Side-chain swaps in an antibody Fv against a bAvd-like protein

The target is a bAvd-like domain-containing protein from the Parcubacteria group, possibly a single domain of it.

Target sequence: MARYDHTPIFQKAYILTVNVYKATSNFKREYKYTLGEKTKLLCNDLLDLIVVVNSAENKLELLEKLNNKLETLRIHLRLAFDLKAISRGQLGELNRQIEEIGRQIGGWQKWAHR

Starting Fv, with heavy chain (HC) and light chain (LC) each numbered sequentially: VH: QVQLVQSGAEVKKPGESVKVSCKASGYLLQFLLLHWVRQAPGQGLEWMGWIYLRTGRTQYNEKFKGRVTITADKSTSTAYMELSSLRSEDTAVYYCARLFTDDDYWGQGTTVTVSS VL: DIQMTQSPSSLSASVGDRVTITCKASQNIGDYFAWYQQKPGKAPKLLISSASTLQSGVPSRFSGSGSGTDFTLTISSLQPEDFATYFCQQYFGLPYTFGQGTKVEIK

Predicted complex (target, then binder):
Amino acid sequence: MARYDHTPIFQKAYILTVNVYKATSNFKREYKYTLGEKTKLLCNDLLDLIVVVNSAENKLELLEKLNNKLETLRIHLRLAFDLKAISRGQLGELNRQIEEIGRQIGGWQKWAHR
Amino acid sequence: QVQLVQSGAEVKKPGESVKVSCKASGYLLQFLLLHWVRQAPGQGLEWMGWIYLRTGRTQYNEKFKGRVTITADKSTSTAYMELSSLRSEDTAVYYCARLFTDDDYWGQGTTVTVSS
Amino acid sequence: DIQMTQSPSSLSASVGDRVTITCKASQNIGDYFAWYQQKPGKAPKLLISSASTLQSGVPSRFSGSGSGTDFTLTISSLQPEDFATYFCQQYFGLPYTFGQGTKVEIK
Repeated sequence: MARYDHTPIFQKAYILTVNVYKATSNFKREYKYTLGEKTKLLCNDLLDLIVVVNSAENKLELLEKLNNKLETLRIHLRLAFDLKAISRGQLGELNRQIEEIGRQIGGWQKWAHR
Repeated sequence: QVQLVQSGAEVKKPGESVKVSCKASGYLLQFLLLHWVRQAPGQGLEWMGWIYLRTGRTQYNEKFKGRVTITADKSTSTAYMELSSLRSEDTAVYYCARLFTDDDYWGQGTTVTVSS
Repeated sequence: DIQMTQSPSSLSASVGDRVTITCKASQNIGDYFAWYQQKPGKAPKLLISSASTLQSGVPSRFSGSGSGTDFTLTISSLQPEDFATYFCQQYFGLPYTFGQGTKVEIK
């Protein structure tokens, strides 16, 4: 039986990561090395986690961690918007990307229950 | 943009090993998930495995059990694929590739010829 | 492993012809499916992902359809630059597997 392939979700998370790195590069100095840095590290963690899920003993635990990290990322981006560090358009596009990744995690969770 | 440049052609004898390199250049290279795919003359494509450059984690096609080793050097953003115990059936073009992107990033290919 | 079977293995066609290539998966793979074009001496080029999503820069005469086990690549009006070998691929599960290829030649 073939394993669930994580490459498509990794690809979308990579694109999100590139976009977050570009957005945070424009932060004011006050936020760049605090909020900006933490937001980038969150994206790094997402990518690292995606590649290890299928070889883990408790896949569902790791998938829940992925969901939690996505929600934390959403909160960081909202704060960045409230601080005027990103535009409303940037927030909307980044949230759309996060939502798509969330849907794919849902499919992965269903596979992992089997 | 990401570019992938592979090492040059190799001629080998049965029983030997070959190690092909794939150097990435571009942005955010540590997060690349690189695939190795080969193509025998006049044949289709065969997936060999992937490596995540940041951690060195790999996944292999079990067809190559015990014969393929994929590694990476993070400091140079270079992946390596080593295939051991070569047979004439291993004669192929070996590609490294970043799959399933909007921009198709394949290396130029490395021809490996295995003959007695 | 998931087997991908293409039909036909080769075909001859004229410029302007409608060309149809099919690919069958040995199990349900949803839409985790791609079409590639390959010209001699070159790496494959991704044409279509997710069964029907055309890649940037690919002419609209190319289209993909299907889901589950049966997939189709259609070239609505064949052009001189379309003479190549076409491969299908599943990425539902590991190992990734490819069809054997369909060579499209000038009649």

Every structure and binding outcome here is a computational prediction, not a measurement.

Variant 1. The swaps are L to V at HC position 28 (CDR-H1) and R to F at HC position 54 (CDR-H2). Set against the baseline, the best design so far, predicted affinity comes out far behind. HC L28 rests against target V18 and Y21, and HC R54 forms a salt bridge with target D48. The variant cannot be placed reliably. Valine has less reach and phenylalanine cannot pair with an acid, so either swap could be responsible.

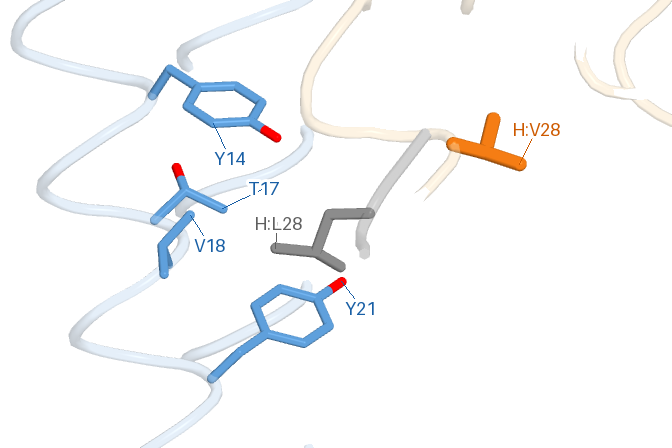
L to V at HC position 28, overlaid on the baseline pose, with the old side chain gray, the new one orange, and target Y14, T17, V18 and Y21 blue. Dashes in these pictures mark polar contacts in a single prediction; the discussion ignores those that don't recur across predictions.

Variant 2. Swap Y to S at HC position 52, in CDR-H2, and the Fv ends up a much weaker predicted binder. HC Y52 lies against target F10 and V51 and hydrogen bonds to D48. With serine, no dependable pose emerges. It keeps a hydroxyl, but probably lacks both the length to deliver it and the surface to cover the hydrophobic patch.

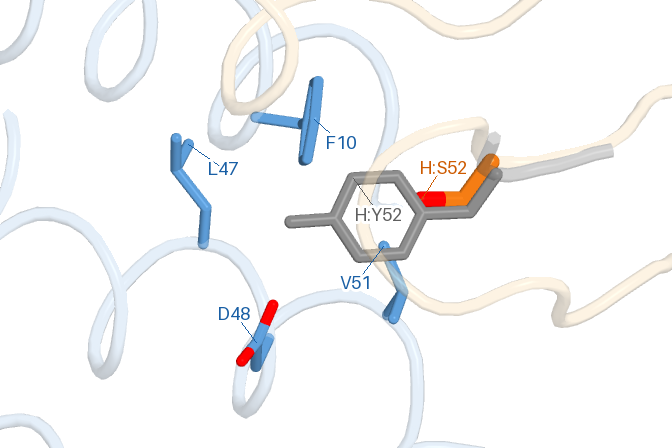
Y to S at HC position 52, overlaid on the baseline pose near target F10, L47, D48 and V51.

Variant 3. L to Y at HC position 33, in CDR-H1, probably makes a far worse binder. HC L33 contacts target F10, while the tyrosine variant has no trustworthy pose. A plausible inference is that the space fits a leucine but not a longer, rigid ring with a polar tip.

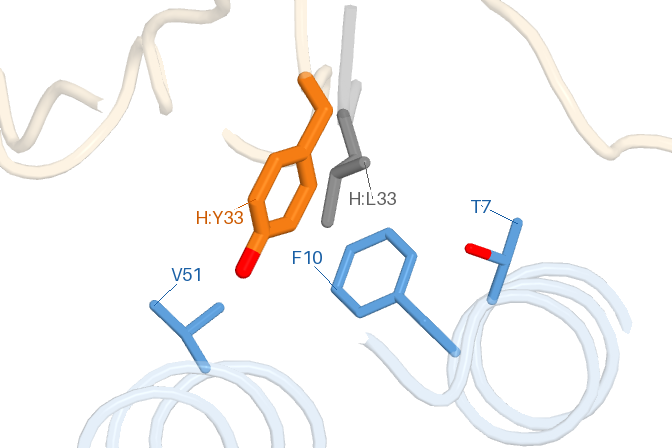
L to Y at HC position 33, with target T7, F10 and V51.

Variant 4. Predicted affinity after G to A at LC position 93 and Y to R at LC position 96, both in CDR-L3: improved. LC Y96 hydrogen bonds to target D5 and T7, whereas arginine forms a salt bridge with D5. LC position 93 only grazes target A2, R3 and D5 with either residue. Elsewhere, LC F92 gains contact with target W111, and HC F100 shifts from target T7 to Q11. Charge pairing is an attractive explanation, though neither swap is tested alone. Both enter the baseline.

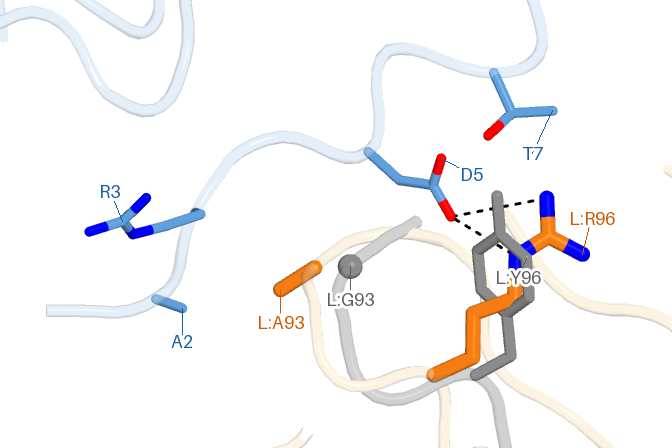
Y to R at LC position 96 and G to A at LC position 93, with target A2, R3, D5 and T7.

Variant 5. The predicted affinity of Y to S at HC position 52, now set against the updated baseline, comes out far behind. Here HC Y52 covers target F10, L47, D48 and V51 and hydrogen bonds to D48. Serine again leaves the pose uncertain, suggesting that the new CDR-L3 cannot make up for the missing ring.

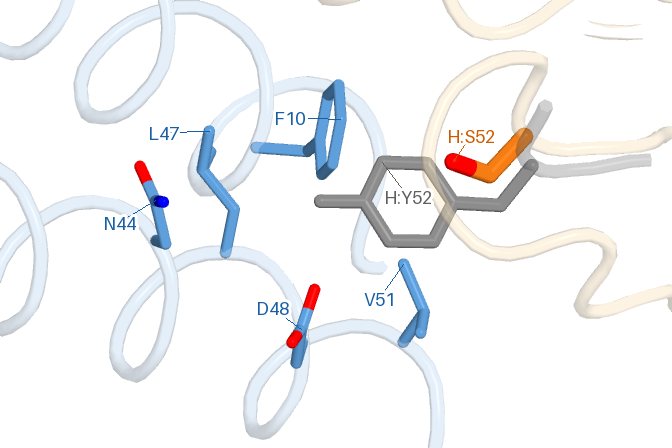
Y to S at HC position 52, overlaid on the baseline pose near target F10, N44, L47, D48 and V51.

Variant 6. Swap L to I at HC position 28 and the Fv is predicted to bind much more weakly. Isoleucine keeps leucine's contacts with target V18 and Y21 and adds a backbone hydrogen bond to Y14. HC F100 also reaches target I15, and HC T101 reaches target P8. These contacts do not explain the loss. Branching next to the backbone, which valine shares, may suit this loop poorly.

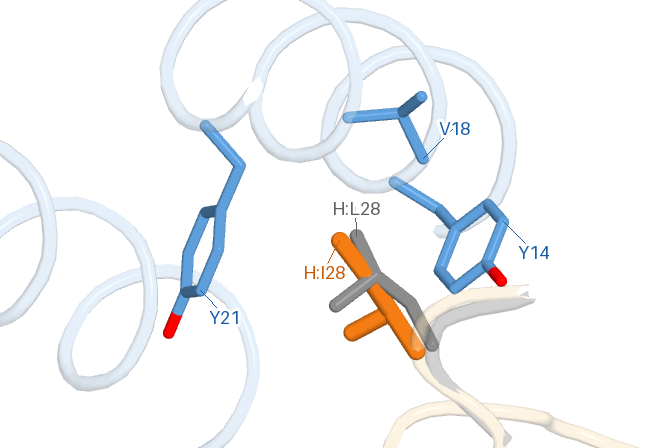
L to I at HC position 28, with target Y14, V18 and Y21.

Variant 7. F to W at HC position 100, in CDR-H3, probably makes a better binder. Phenylalanine lies against target Q11 and Y14, and tryptophan keeps both while extending to I15. Its larger ring likely buries more of this helix face. HC W100 joins the baseline.

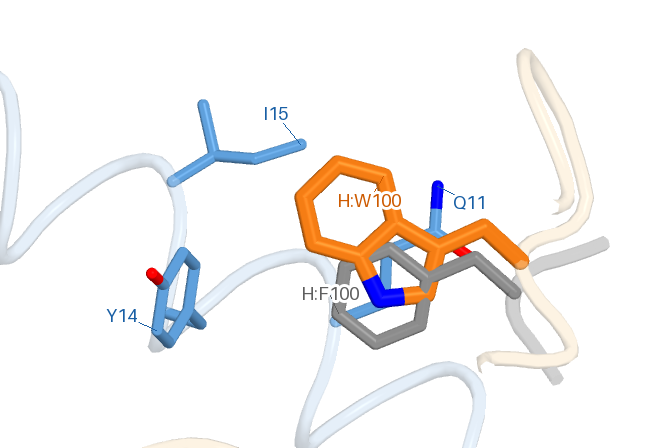
F to W at HC position 100, with target Q11, Y14 and I15.

Variant 8. Predicted affinity after L to I at HC position 28, Q to T at HC position 59 and D to K at HC position 102: greatly reduced. HC I28 holds target V18 but loses Y21. In CDR-H3, HC K102 gives up the aspartate's hydrogen bond to target Q11. HC position 59, in CDR-H2, is marginal to the interface either way. The isoleucine is costly alone in variant 6, so the other swaps cannot be judged.

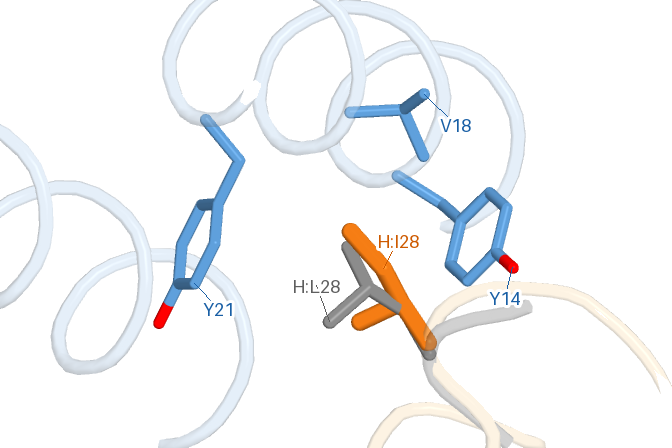
L to I at HC position 28, with target Y14, V18 and Y21.

Variant 9. The swaps are L to G at HC position 32, W to T at HC position 100 and A to Y at LC position 93. Against the baseline, predicted affinity comes out far behind. HC T100 keeps target Q11 but loses Y14 and I15, and neighboring HC T101 loses its hydrogen bonds to Q11. LC Y93 gains contact with target A2, while HC position 32 stays peripheral. The missing ring is a likely cause, though glycine could also loosen CDR-H1.

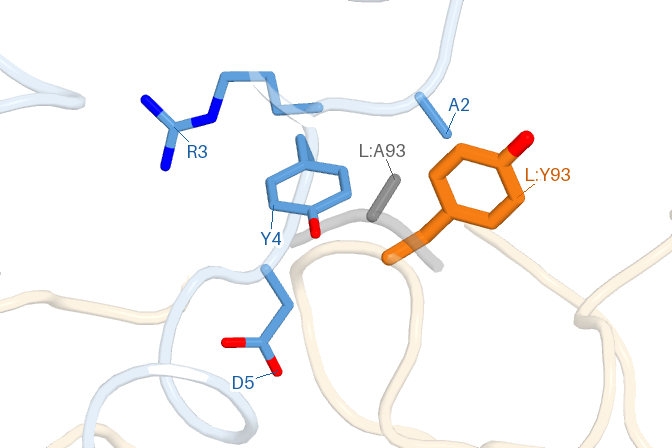
A to Y at LC position 93, with target A2, R3, Y4 and D5.

Variant 10. Swap in W to I at HC position 50, W to M at HC position 100 and A to M at LC position 93, and the Fv ends up a weaker predicted binder. In CDR-H2, HC W50 spans target H6 and V51, but isoleucine merely brushes H6. HC M100 retains only target Q11. LC M93 picks up target A2 and W111, apparently too little to offset the lost aromatic surface.

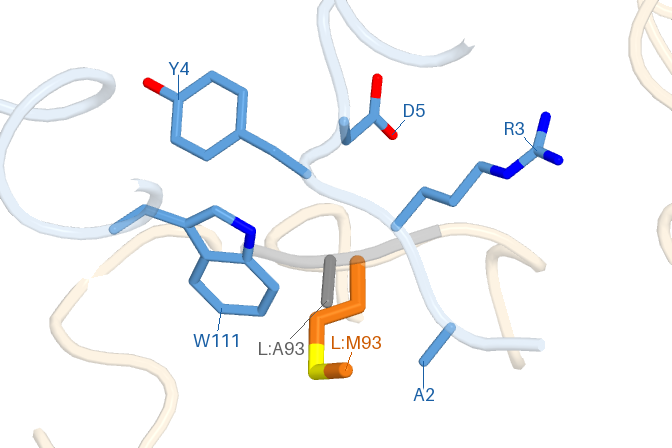
A to M at LC position 93, with target A2, R3, Y4, D5 and W111.

Variant 11. F to W at HC position 31, together with T to V at HC position 101, probably makes a worse binder. HC W31 meets the same target Y14, N44 and L47 as phenylalanine, but nearby HC Y27 and L28 slip off target V18. Valine, lacking threonine's hydroxyl, loses the side-chain hydrogen bond to target Q11 and keeps the backbone one. Either crowding in CDR-H1 or the lost bond could account for the result.

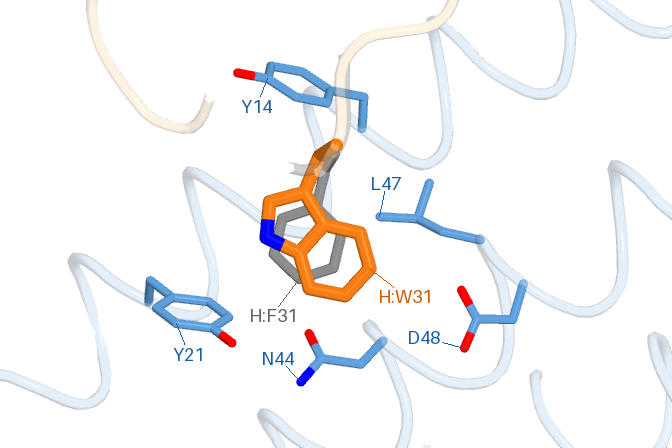
F to W at HC position 31, with target Y14, Y21, N44, L47 and D48.

Variant 12. Predicted affinity after Q to Y at HC position 59 and W to T at HC position 100: sharply reduced. HC Y59 gains a hydrogen bond to target R3, and HC D102 a salt bridge to target K12. However, HC T100 loses target Y14 and I15, and HC T101 loses its bonds to target Q11. This echoes variant 9 and points toward the threonine swap, without isolating it.

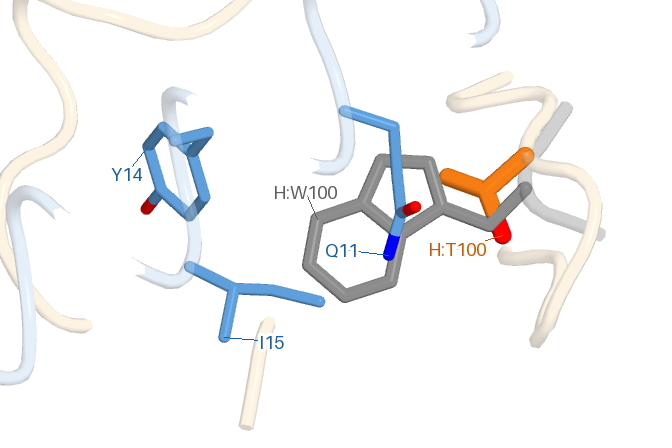
W to T at HC position 100, with target Q11, Y14 and I15.

Variant 13. The swaps are R to H at HC position 57, Y to K at LC position 32 and F to Y at LC position 92. Against the baseline, predicted affinity comes out ahead. In CDR-H2, HC H57 keeps arginine's contacts with target V51 and V52. LC Y92 keeps the backbone hydrogen bond to target D5 and the contact with W111. In CDR-L1, LC Y32 only skims target Y4, and lysine makes no lasting contact. The contacts offer no clear reason for the gain. All three swaps carry forward.

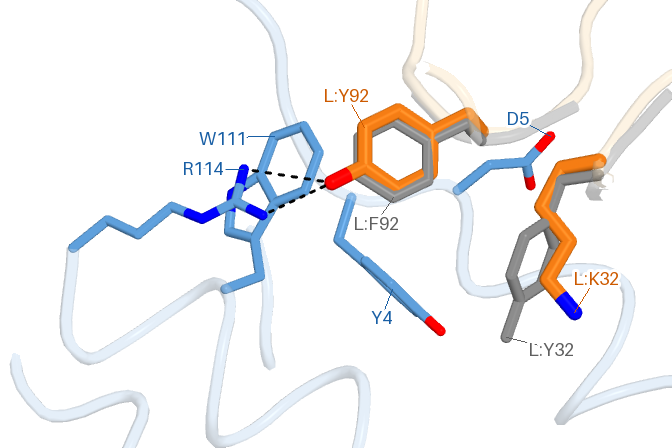
F to Y at LC position 92 and Y to K at LC position 32, with target Y4, D5, W111 and R114.

Variant 14. Swap in W to R at HC position 50 and H to F at HC position 57, and the Fv is expected to bind more weakly. HC R50 hydrogen bonds to target H6 and the V51 backbone, but loses tryptophan's packing against V51. HC F57 keeps target V51 and V52 and adds S55, while LC R96 loses its hydrogen bond to target T7. The new polar bonds may not repay the cost of partly burying a charge, though the swaps are not separated.

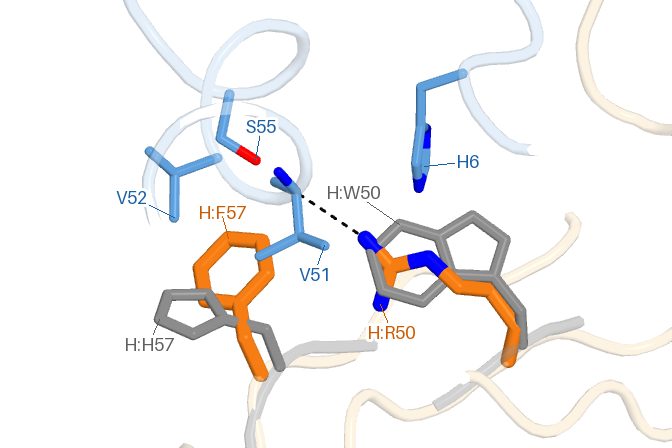
W to R at HC position 50 and H to F at HC position 57, with target H6, V51, V52 and S55.

Variant 15. W to F at HC position 100 probably makes a worse binder. The smaller ring keeps target Q11 but lets go of Y14 and I15. HC T101 and D102 lose side-chain hydrogen bonds to target Q11, although D102 gains a salt bridge to target K12. This lone reversal agrees with variant 7 and suggests that tryptophan also helps position its neighbors.

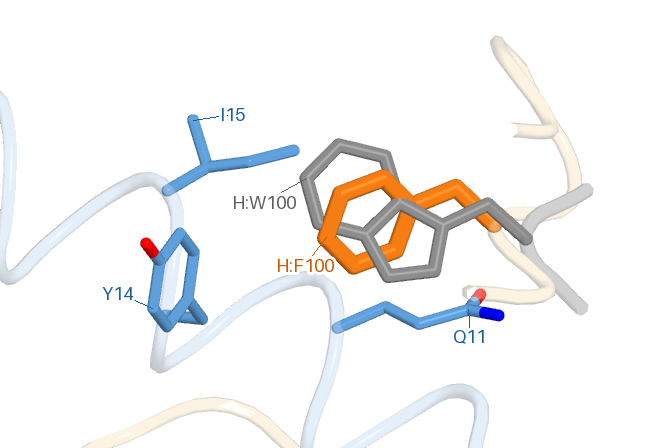
W to F at HC position 100, with target Q11, Y14 and I15.

Variant 16. Predicted affinity after L to D at HC position 28, R to S at HC position 54 and W to A at HC position 100: greatly reduced. The model finds no convincing pose. The swaps put a charge where leucine meets target V18 and Y21, remove the salt bridge to target D48, and strip the ring from target Q11, Y14 and I15. Any of these could contribute.

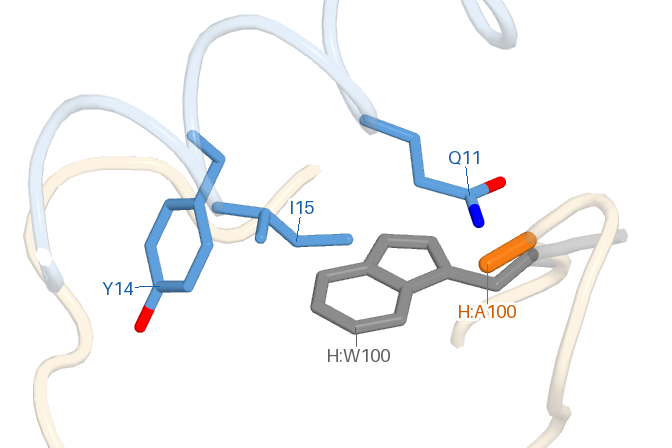
W to A at HC position 100, overlaid on the baseline pose near target Q11, Y14 and I15.

Variant 17. The swaps are L to R at LC position 94 and R to Y at LC position 96. Against the baseline, predicted affinity comes out far behind. LC L94 lies against target D5 and bonds backbone to backbone with R3, and arginine holds neither interaction. LC Y96 hydrogen bonds to target D5 and T7 but cannot form the salt bridge. HC L33 and H35 also lose target T7, and HC W50 loses target H6. Moving the positive charge along CDR-L3 seems to unseat this part of the interface.

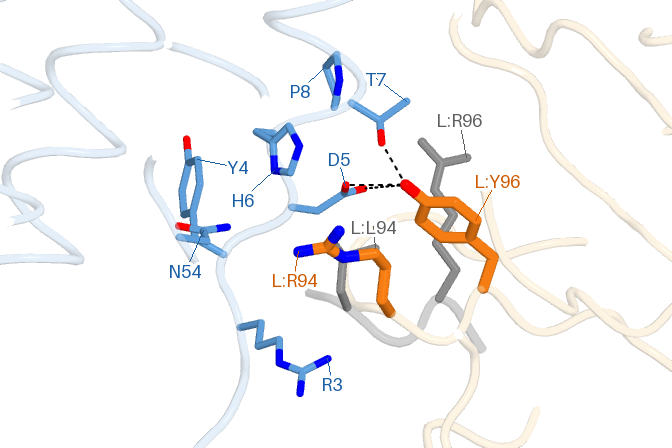
L to R at LC position 94 and R to Y at LC position 96, with target R3, Y4, D5, H6, T7, P8 and N54.

Variant 18. Swap in H to L at HC position 35, W to Q at HC position 100 and Y to F at LC position 92, and the Fv ends up a weaker predicted binder. HC L35 loses histidine's contact with target T7. HC Q100 only brushes target Q11, and HC T101 and D102 lose their side-chain bonds to it. LC F92 keeps tyrosine's contacts with target D5 and W111, so the HC swaps are the likelier cause.

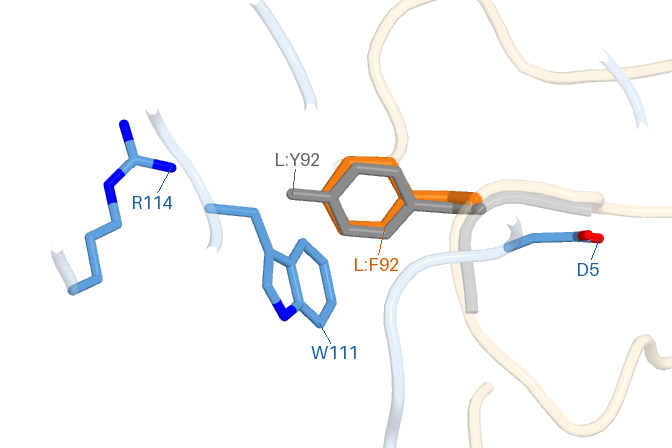
Y to F at LC position 92, with target D5, W111 and R114.

The best design is variant 13, which has a confidently modelled interface and is predicted to bind far better than the start. It carries R to H at HC position 57 and F to W at HC position 100. Its LC swaps are Y to K at position 32, F to Y at position 92, G to A at position 93 and Y to R at position 96.

Final sequence: VH: QVQLVQSGAEVKKPGESVKVSCKASGYLLQFLLLHWVRQAPGQGLEWMGWIYLRTGHTQYNEKFKGRVTITADKSTSTAYMELSSLRSEDTAVYYCARLWTDDDYWGQGTTVTVSS VL: DIQMTQSPSSLSASVGDRVTITCKASQNIGDKFAWYQQKPGKAPKLLISSASTLQSGVPSRFSGSGSGTDFTLTISSLQPEDFATYFCQQYYALPRTFGQGTKVEIK

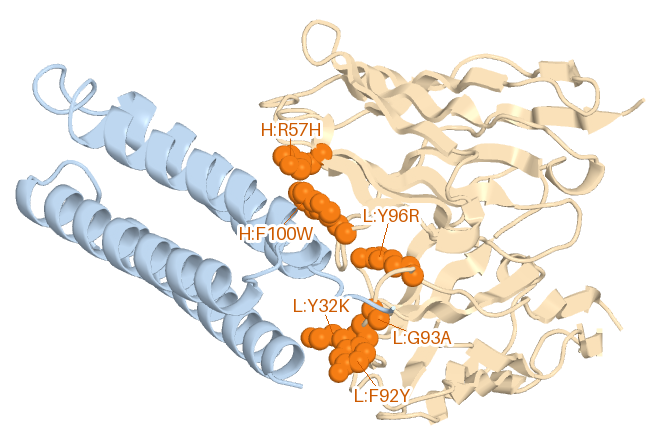
The final complex, with the target pale blue, the Fv pale orange, and side chains that differ from the start as orange spheres.

Along the target helix bearing Q11, Y14 and I15, the predictions favor tryptophan at HC position 100, the only gain traced to a single swap. Beside it, HC T101 and D102 supply hydrogen bonds to target Q11. In CDR-H1, they favor keeping L28 against target V18 and Y21, F31 against target Y14, N44 and L47, and L33 and H35 near target T7.

Around target D48 and V51, the predictions favor aromatic HC W50 and Y52, with HC R54 paired to the acid. Near the target's N-terminus, they favor LC R96 facing D5, with LC Y92 and L94 making backbone bonds to target D5 and R3. Several of these preferences rest on combined swaps and are less certain.

The clearest things to avoid are smaller residues at HC positions 52 and 100, tyrosine at HC position 33, and even a close substitute for leucine at HC position 28. In these predictions, new contacts elsewhere do not make up for disturbing those positions.